The target is an antibiotic biosynthesis monooxygenase from Pseudomonadota.

Target sequence: MSRVAVPEDCVVVAFVSQRADEDPAYERMARRMLELAQEQPGFLAVESVRGADGLGITLSYWVDQASAAAWGTHPEHREAQRLGHERWYRWHDIRVMRLLSSRSGAGVTPPEPPPGPA

Starting nanobody, numbered sequentially along the chain: EVQLVESGGGLVQPGGSLRLSCAASGFDLSKYNMYWVRQAPGKGLEWVATIYAGGNSTYYVDSVKGRFTISRDNAKKSLYLQMNSLRAEDTAVYYCARGRIVRDDDYIVLMVFGYRGQGTLVTVSS

Predicted complex (target, then binder):
Amino acid sequence: MSRVAVPEDCVVVAFVSQRADEDPAYERMARRMLELAQEQPGFLAVESVRGADGLGITLSYWVDQASAAAWGTHPEHREAQRLGHERWYRWHDIRVMRLLSSRSGAGVTPPEPPPGPA
Amino acid sequence: EVQLVESGGGLVQPGGSLRLSCAASGFDLSKYNMYWVRQAPGKGLEWVATIYAGGNSTYYVDSVKGRFTISRDNAKKSLYLQMNSLRAEDTAVYYCARGRIVRDDDYIVLMVFGYRGQGTLVTVSS
């Protein structure tokens, strides 16, 4: 299964950030933003990772720039951005891009883990 | 398990109409946003239409507005795409889709095309 399959020419918003200290309020807000984003007109996908050192990258994918812009101005999202600036991030960068092409390739296959308890 | 099965594709002349159907099983159709996507020969995926849970509001790619209508019948567990005024550029394999979230350690992916069926071919040609 592909991790992300989205149309060519969609809009990608990259959010790169360095989180300061751990904060359970951040985790709750991040979950809320994920839930809310998927209900926005034009939303296609999001993928996100944050390392143990607090460096994070979130890519969100939108059908067009208008949809991405509407999400950027959503009141709950703007409140999350304000709290991030004031409390959670040492720094962040936002990049808005258009996806020109994509391809996927096979990688090395790690050993299969044993099945977990069911 | 989530299963989606598309049907209703075929060969049609420009200006014609087709109605695509999607049988959904393994989940409560009324609770999920649903999508139609298509893939033209040699091209990537293109989002076509969304129908939102709750109020059944809809959203369409500009190239199909006024020609295509997405709808669903929750009692029949079915999603539909009515396609009118078809053009050659609408030739594609059409898929119905539902969103899927995958979590793998610190990595999260949510994508609206995460579950798809095998697709149904629509060919618009003279």

All structures and binding outcomes are predictions drawn from modelled complexes, not measurements.

## Candidate 1

In terms of predicted binding, Y107Q with I108Q makes the binder far inferior to the starting template. In the template's CDR3, Tyr107 rests against target Arg3 and hydrogen-bonds to Glu47, while Ile108 pairs its backbone with target Ser48. The variant cannot be placed reliably, so the loss cannot be traced to either glutamine.

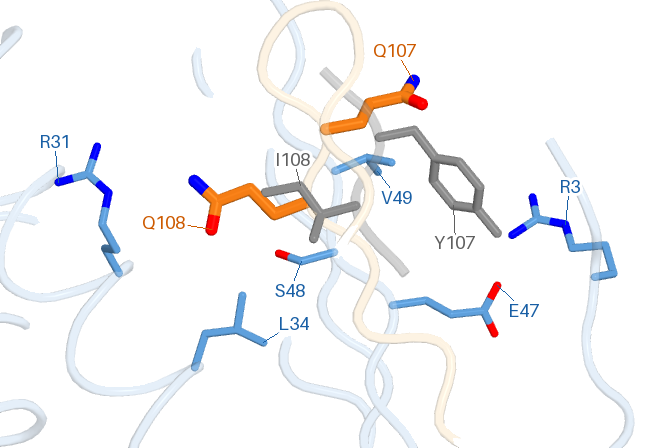
Y107Q and I108Q, with old side chains in gray, new ones in orange, and target Arg3, Leu34, Glu47 and Ser48 in blue. Throughout, dashed lines are the polar contacts of just the one model drawn; only those that persist from model to model count as bonds in the text.

## Candidate 2

What R103V and I108M do together is sharply reduce predicted binding. Binder Arg103, also in CDR3, only grazes target Leu34, and Ile108 supplies the backbone bond to target Ser48. No dependable pose emerges. Both candidates so far remove Ile108, whose β-branching may favor an extended backbone, but neither isolates it.

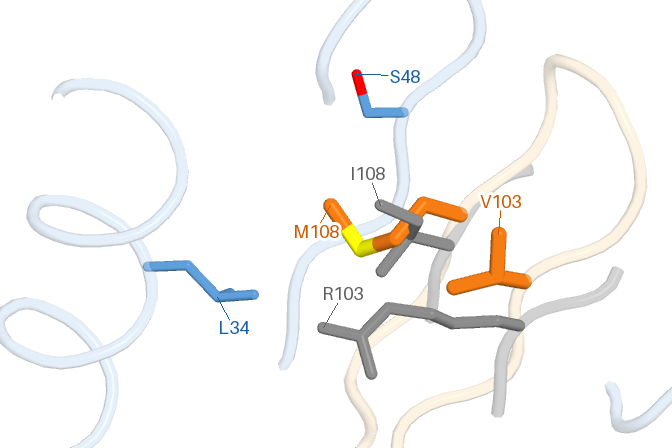
R103V and I108M near target Leu34 and Ser48.

## Candidate 3

With V102Y engineered into CDR3, the binder is predicted to be a tighter partner. Val102 only brushes target Arg3, whereas tyrosine lies against target Met1. The larger ring plausibly adds enough surface to outweigh the lost contact between binder Met111 and target Arg3. This candidate becomes the template.

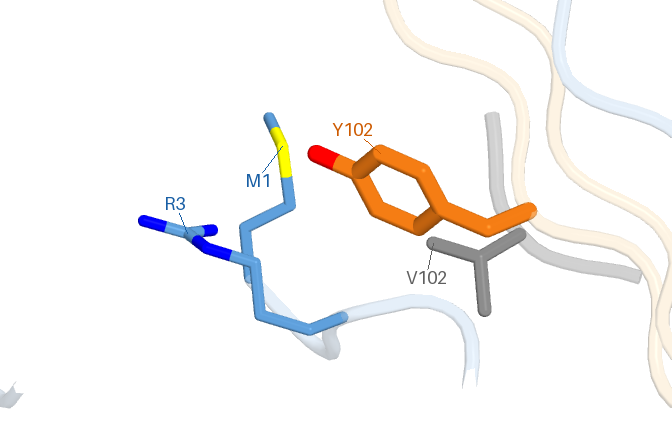
V102Y beside target Met1 and Arg3.

## Candidate 4

If Y35Q and D106W are made, binding is expected to be severely compromised. Tyr35 in CDR1 lightly touches target Gln38, and Asp106 in CDR3 skirts target Ser48 to Arg50. These marginal contacts do not explain so large a loss, and the variant's pose is uncertain. Neither replacement is kept.

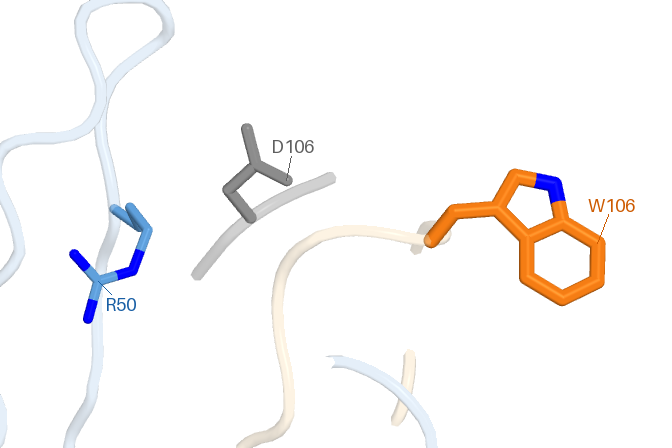
D106W near target Arg50, with the variant laid onto the template's pose.

## Candidate 5

The predicted change in binding for G99P with M111T is an increase. In CDR3, position 99 has no persistent target contact before or after, and Met111's packing against target Ala5 and Ala45 gives way to glancing contacts from threonine. The contacts do not account for the gain, although proline may stiffen the loop. Both replacements enter the template.

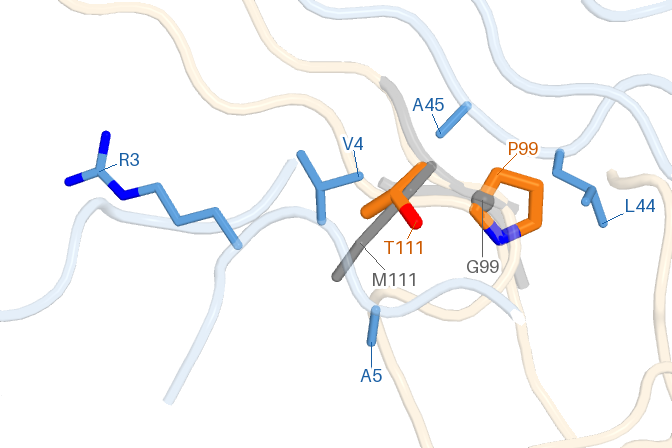
G99P and M111T with target Arg3, Ala5, Leu44 and Ala45.

## Candidate 6

For modelled binding, Y52S puts the binder on par with the template. Tyr52 in CDR2 skims the target's Glu39 to Gly42 segment, and serine makes no lasting contact. Binder Asn33 shifts its hydrogen bond from target Glu39 to the Gln40 backbone, binder Tyr35 bonds to the target Phe43 backbone, and framework Trp47 meets target Pro7. Lost CDR3 packing against target Arg3 and Val4 may offset these gains. The template is unchanged.

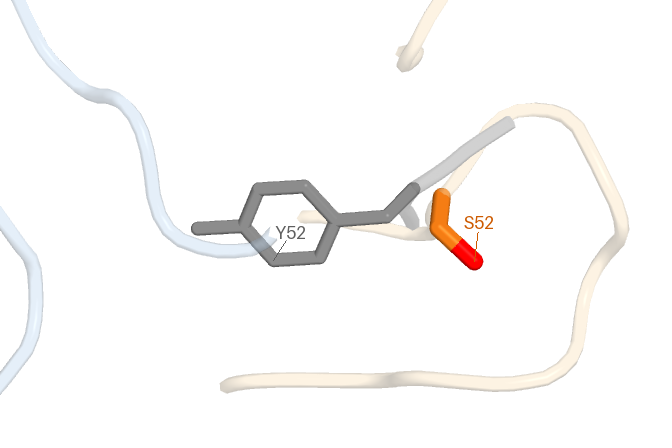
Y52S, with the old binder laid onto the new pose and no target residue close enough to draw.

## Candidate 7

What V109I and V112Q do, both in CDR3, is greatly weaken predicted binding. Ile109 keeps valine's contacts with target Arg3, Val4 and Glu47. Gln112 still touches target Leu44 but loses the backbone bond to it and the packing against target Phe43. Binder Asn33 also releases target Glu39. The damage appears to center on position 112, though it is not isolated, and the pair is dropped.

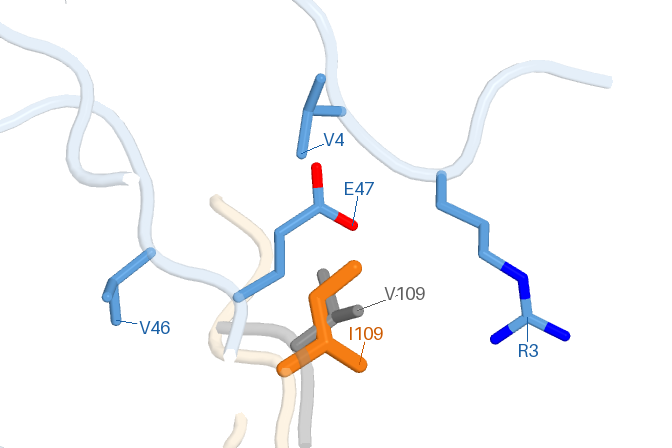
V109I among target Arg3, Val4, Val46 and Glu47.

## Candidate 8

Carrying Y107V and V112Q, the binder is modelled as a much looser partner. Valine cannot reproduce Tyr107's hydrogen bond to target Glu47, and glutamine puts a polar group where Val112 meets target Phe43 and Leu44. Either could contribute, but no reliable pose is available to show it. The template stands.

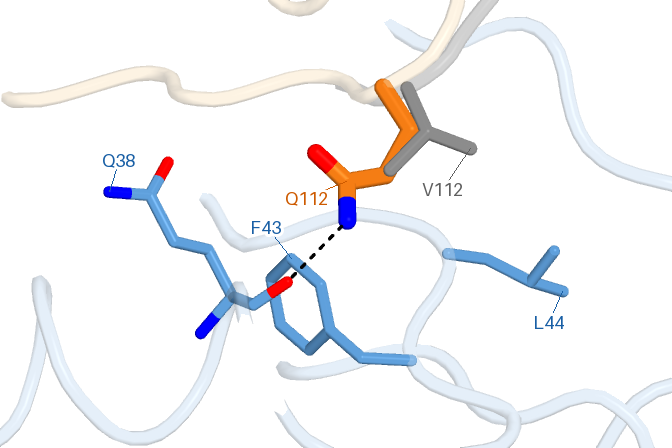
V112Q with target Gln38, Phe43 and Leu44.

## Candidate 9

Making D106K and F113Y in CDR3 is expected to compromise binding. Lys106 gains a backbone bond to target Arg50, and Tyr113 adds target Ala5 to phenylalanine's contacts with Pro7 and Leu44, while binder Val109 loses target Val4. These contacts do not clearly explain the decline; placing lysine near arginine, or a hydroxyl against a nonpolar patch, may carry a cost. Neither is retained.

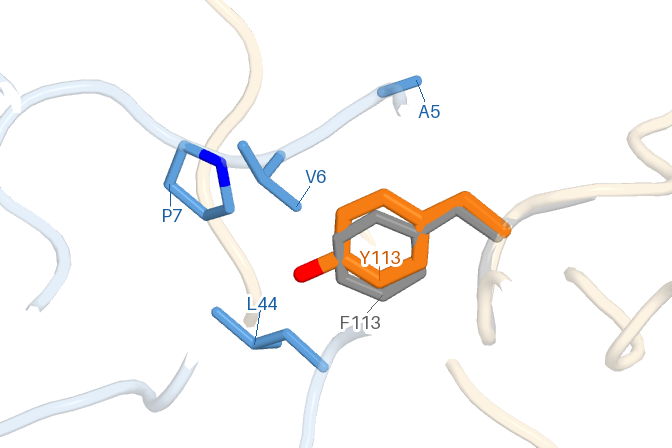
F113Y beside target Ala5, Val6, Pro7 and Leu44.

## Candidate 10

For Y52S with V112Q, the computed change in binding is an increase. The pose shifts, bringing binder Ser52 against target Pro41. Binder Gln112 gives up target Phe43 but keeps the packing and backbone bond with Leu44, and adds a hydrogen bond to the target Ala5 backbone. The surrounding rearrangement seen in candidate 6 recurs.

Y52S alone is neutral, and both earlier candidates containing V112Q fare badly, so the replacements probably cooperate: the smaller residue at 52 may permit a pose that satisfies glutamine's amide. Both join the template.

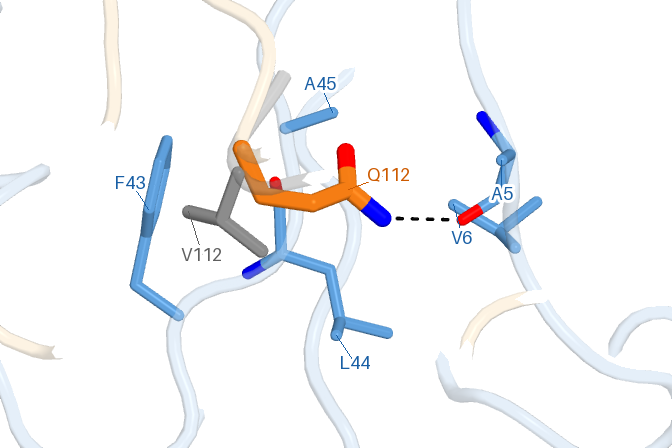
V112Q among target Ala5, Phe43, Leu44 and Ala45.

## Candidate 11

In predicted binding, Y32H with L110V leaves the binder level with the template. Position 32 in CDR1 has no stable target contact either way. In CDR3, Val110 preserves leucine's backbone bond to target Val46 and its packing against Gln38 and Phe43, trading contact with Leu34 for Val46. The site seems to accept either aliphatic residue, but the pair is not adopted.

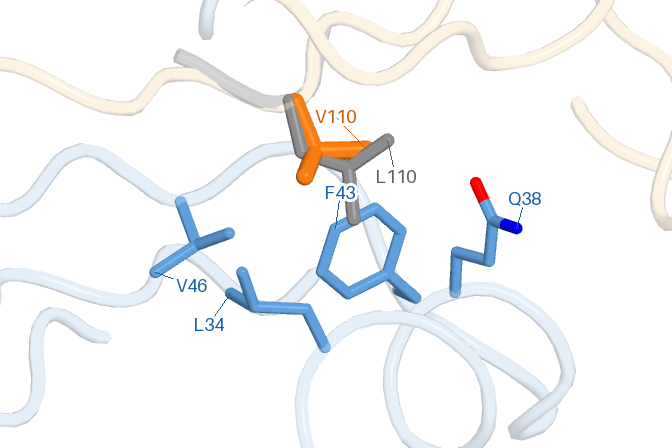
L110V among target Leu34, Gln38, Phe43 and Val46.

## Candidate 12

What V109I does alone is leave predicted binding essentially as it was. Isoleucine keeps the contact with target Arg3 and also reaches Glu47, without evident benefit. This tolerance suggests that it is not the main liability in candidate 7, although the template differs. Val109 stays.

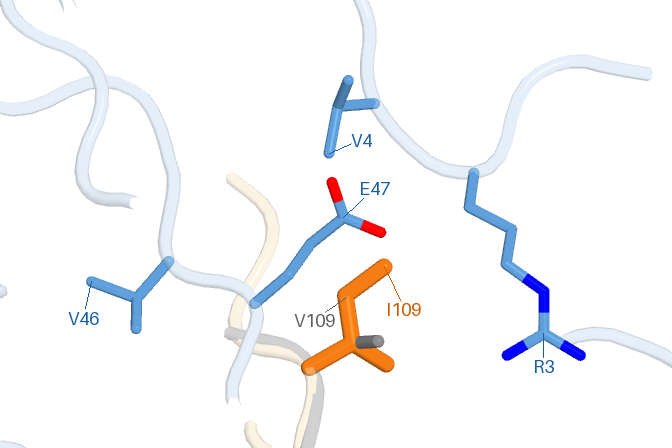
V109I with target Arg3, Val4, Val46 and Glu47.

## Candidate 13

With D106G and V109I introduced, the binder is expected to be an about equally tight partner. Gly106 loses aspartate's packing against target Arg50 but keeps the backbone bond, which needs no side chain. Ile109 adds target Val4 and Glu47 to its Arg3 contact. The changes may balance or simply matter little, and the template is retained.

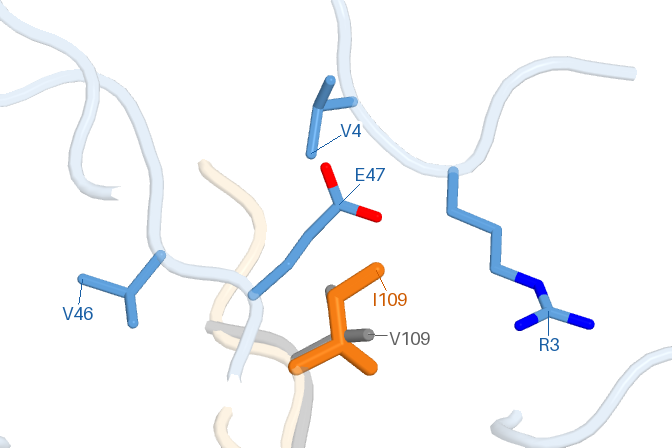
V109I next to target Arg3, Val4, Val46 and Glu47.

## Candidate 14

If S57F and Y59H are made in CDR2, modelled binding is badly impaired. Binder Tyr59 covers target Pro41, Gly42 and Val63, with Ser57 at the edge of Pro41, and neither new residue holds a contact. The pose moves, and binder Asn33 and Tyr35 lose their bonds to the target backbone. Tyr59 may brace this side of the interface, though added bulk at 57 could also be responsible. Both replacements are discarded.

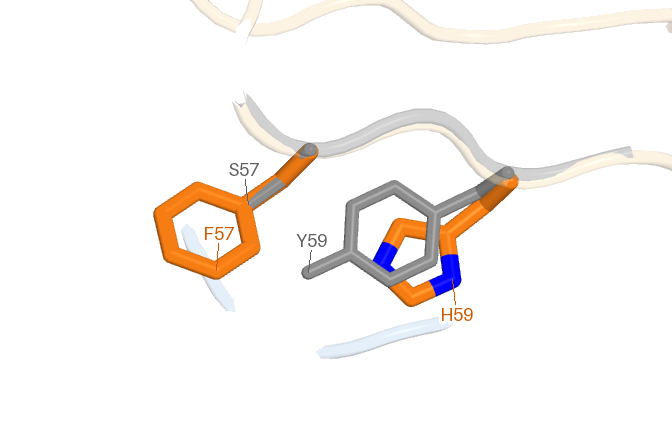
S57F and Y59H, with the old binder laid onto the new pose and no target residue near enough to draw.

## Candidate 15

The predicted effect of Q112W on binding is a decrease. Tryptophan retains glutamine's hydrogen bonds to target Ala5 and Leu44 and adds packing against Ala5. However, binder Pro99 loses a contact it now makes with target Gln38, and binder Asp106 disengages from target Arg50. The bulky ring seems to fit at the expense of other parts of CDR3, and Gln112 stays.

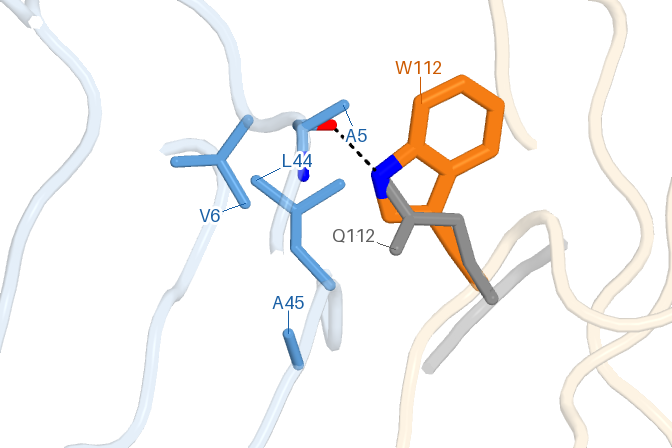
Q112W beside target Ala5, Val6, Leu44 and Ala45.

## Candidate 16

In terms of computed binding, T111N with Q112V makes the binder far inferior to the template. Asn111 replaces threonine's light contacts with hydrogen bonds to the target backbone at Arg3 and Ala5. Val112 regains target Phe43 but loses the bond to Ala5. The binder shifts, and its Asn33, Tyr35 and Trp47 let go of target Gln40, Phe43 and Pro7, respectively. The new bonds apparently cannot compensate for undoing the arrangement of candidate 10, and the pair is rejected.

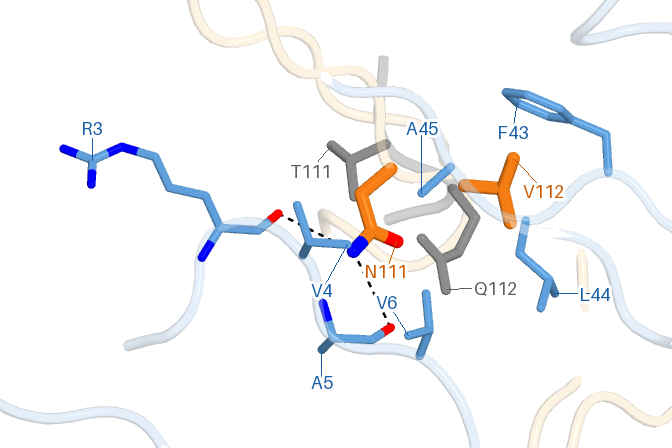
T111N and Q112V with target Arg3, Ala5, Phe43, Leu44 and Ala45.

## Candidate 17

What D106G and V109T do is leave modelled binding about the same. Gly106 here loses both the packing and the backbone bond with target Arg50, Thr109 contacts target Glu47 instead of Arg3, and binder Tyr107 picks up target Val49. The Arg50 contact therefore looks dispensable. The template does not change.

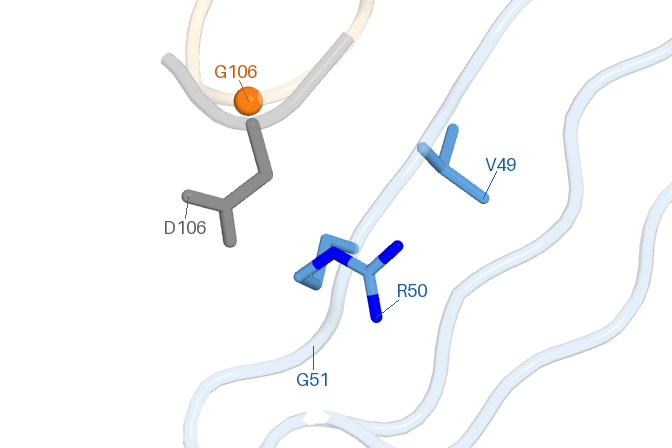
D106G near target Val49, Arg50 and Gly51.

## Candidate 18

Given D106G and Y107V, the binder is predicted to be a largely unchanged partner. Both positions keep only faint contacts, giving up the hydrogen bonds to target Arg50 and Glu47, while binder Ile101 takes over from Ile108 against target Leu34. Tyr107 thus appears inessential in this template. Neither replacement is carried forward.

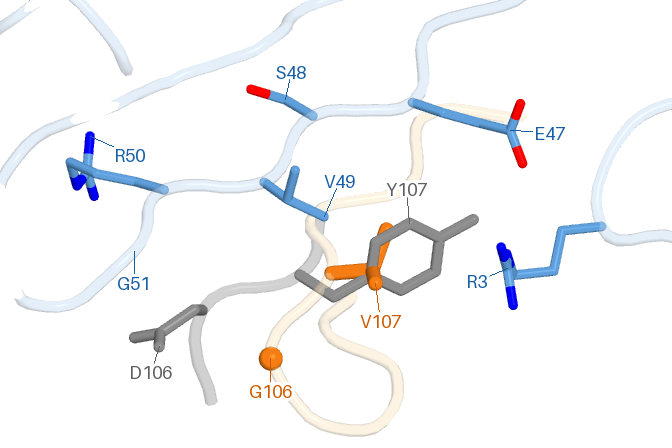
D106G and Y107V with target Arg3 and Glu47 to Gly51.

## Final design and target preferences

The best design is candidate 10, which carries Y52S, G99P, V102Y, M111T and V112Q. Its interface is modelled with confidence, and it is predicted to bind far better than the starting nanobody.

Final sequence: EVQLVESGGGLVQPGGSLRLSCAASGFDLSKYNMYWVRQAPGKGLEWVATISAGGNSTYYVDSVKGRFTISRDNAKKSLYLQMNSLRAEDTAVYYCARPRIYRDDDYIVLTQFGYRGQGTLVTVSS

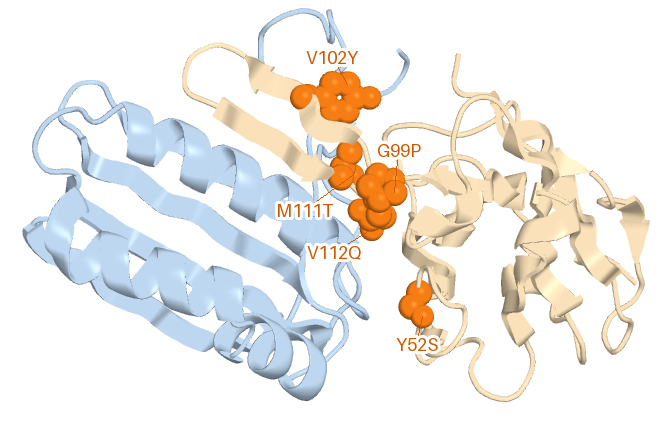
The final complex, with the target in pale blue, the binder in pale orange and the replaced side chains as orange spheres.

The predictions favor a CDR3 that runs along the target's strand, with binder positions 108, 110 and 112 bonding backbone to backbone with target Ser48, Val46 and Leu44. Aliphatic side chains suit the first two: isoleucine at 108, and leucine or valine at 110 against target Gln38 and Phe43. Glutamine is favored at 112 when serine occupies 52. Tyrosine is preferred to valine at 102, where it finally rests on target Pro115 and Gly116, and Pro99 with Thr111 is favored as a pair.

Around this core, binder Asn33 and Tyr35 supply hydrogen bonds to the target backbone. Aromatic residues cover the neighboring surface: binder Tyr59 on target Pro41 and Val63, Trp47 on target Pro7 and Leu44, and Phe113 on target Arg3 to Ala5. Binder positions 106, 107 and 109 tolerate some variation without predicted gain.

The predictions disfavor tryptophan at 112 and the tested combinations that put glutamine there while Tyr52 remains. They also disfavor T111N with Q112V, D106K with F113Y, and the pairs that remove Ile108, Tyr35 or Tyr59, although individual responsibility is unresolved. Extra local contacts bring no predicted benefit when the wider interface is disturbed.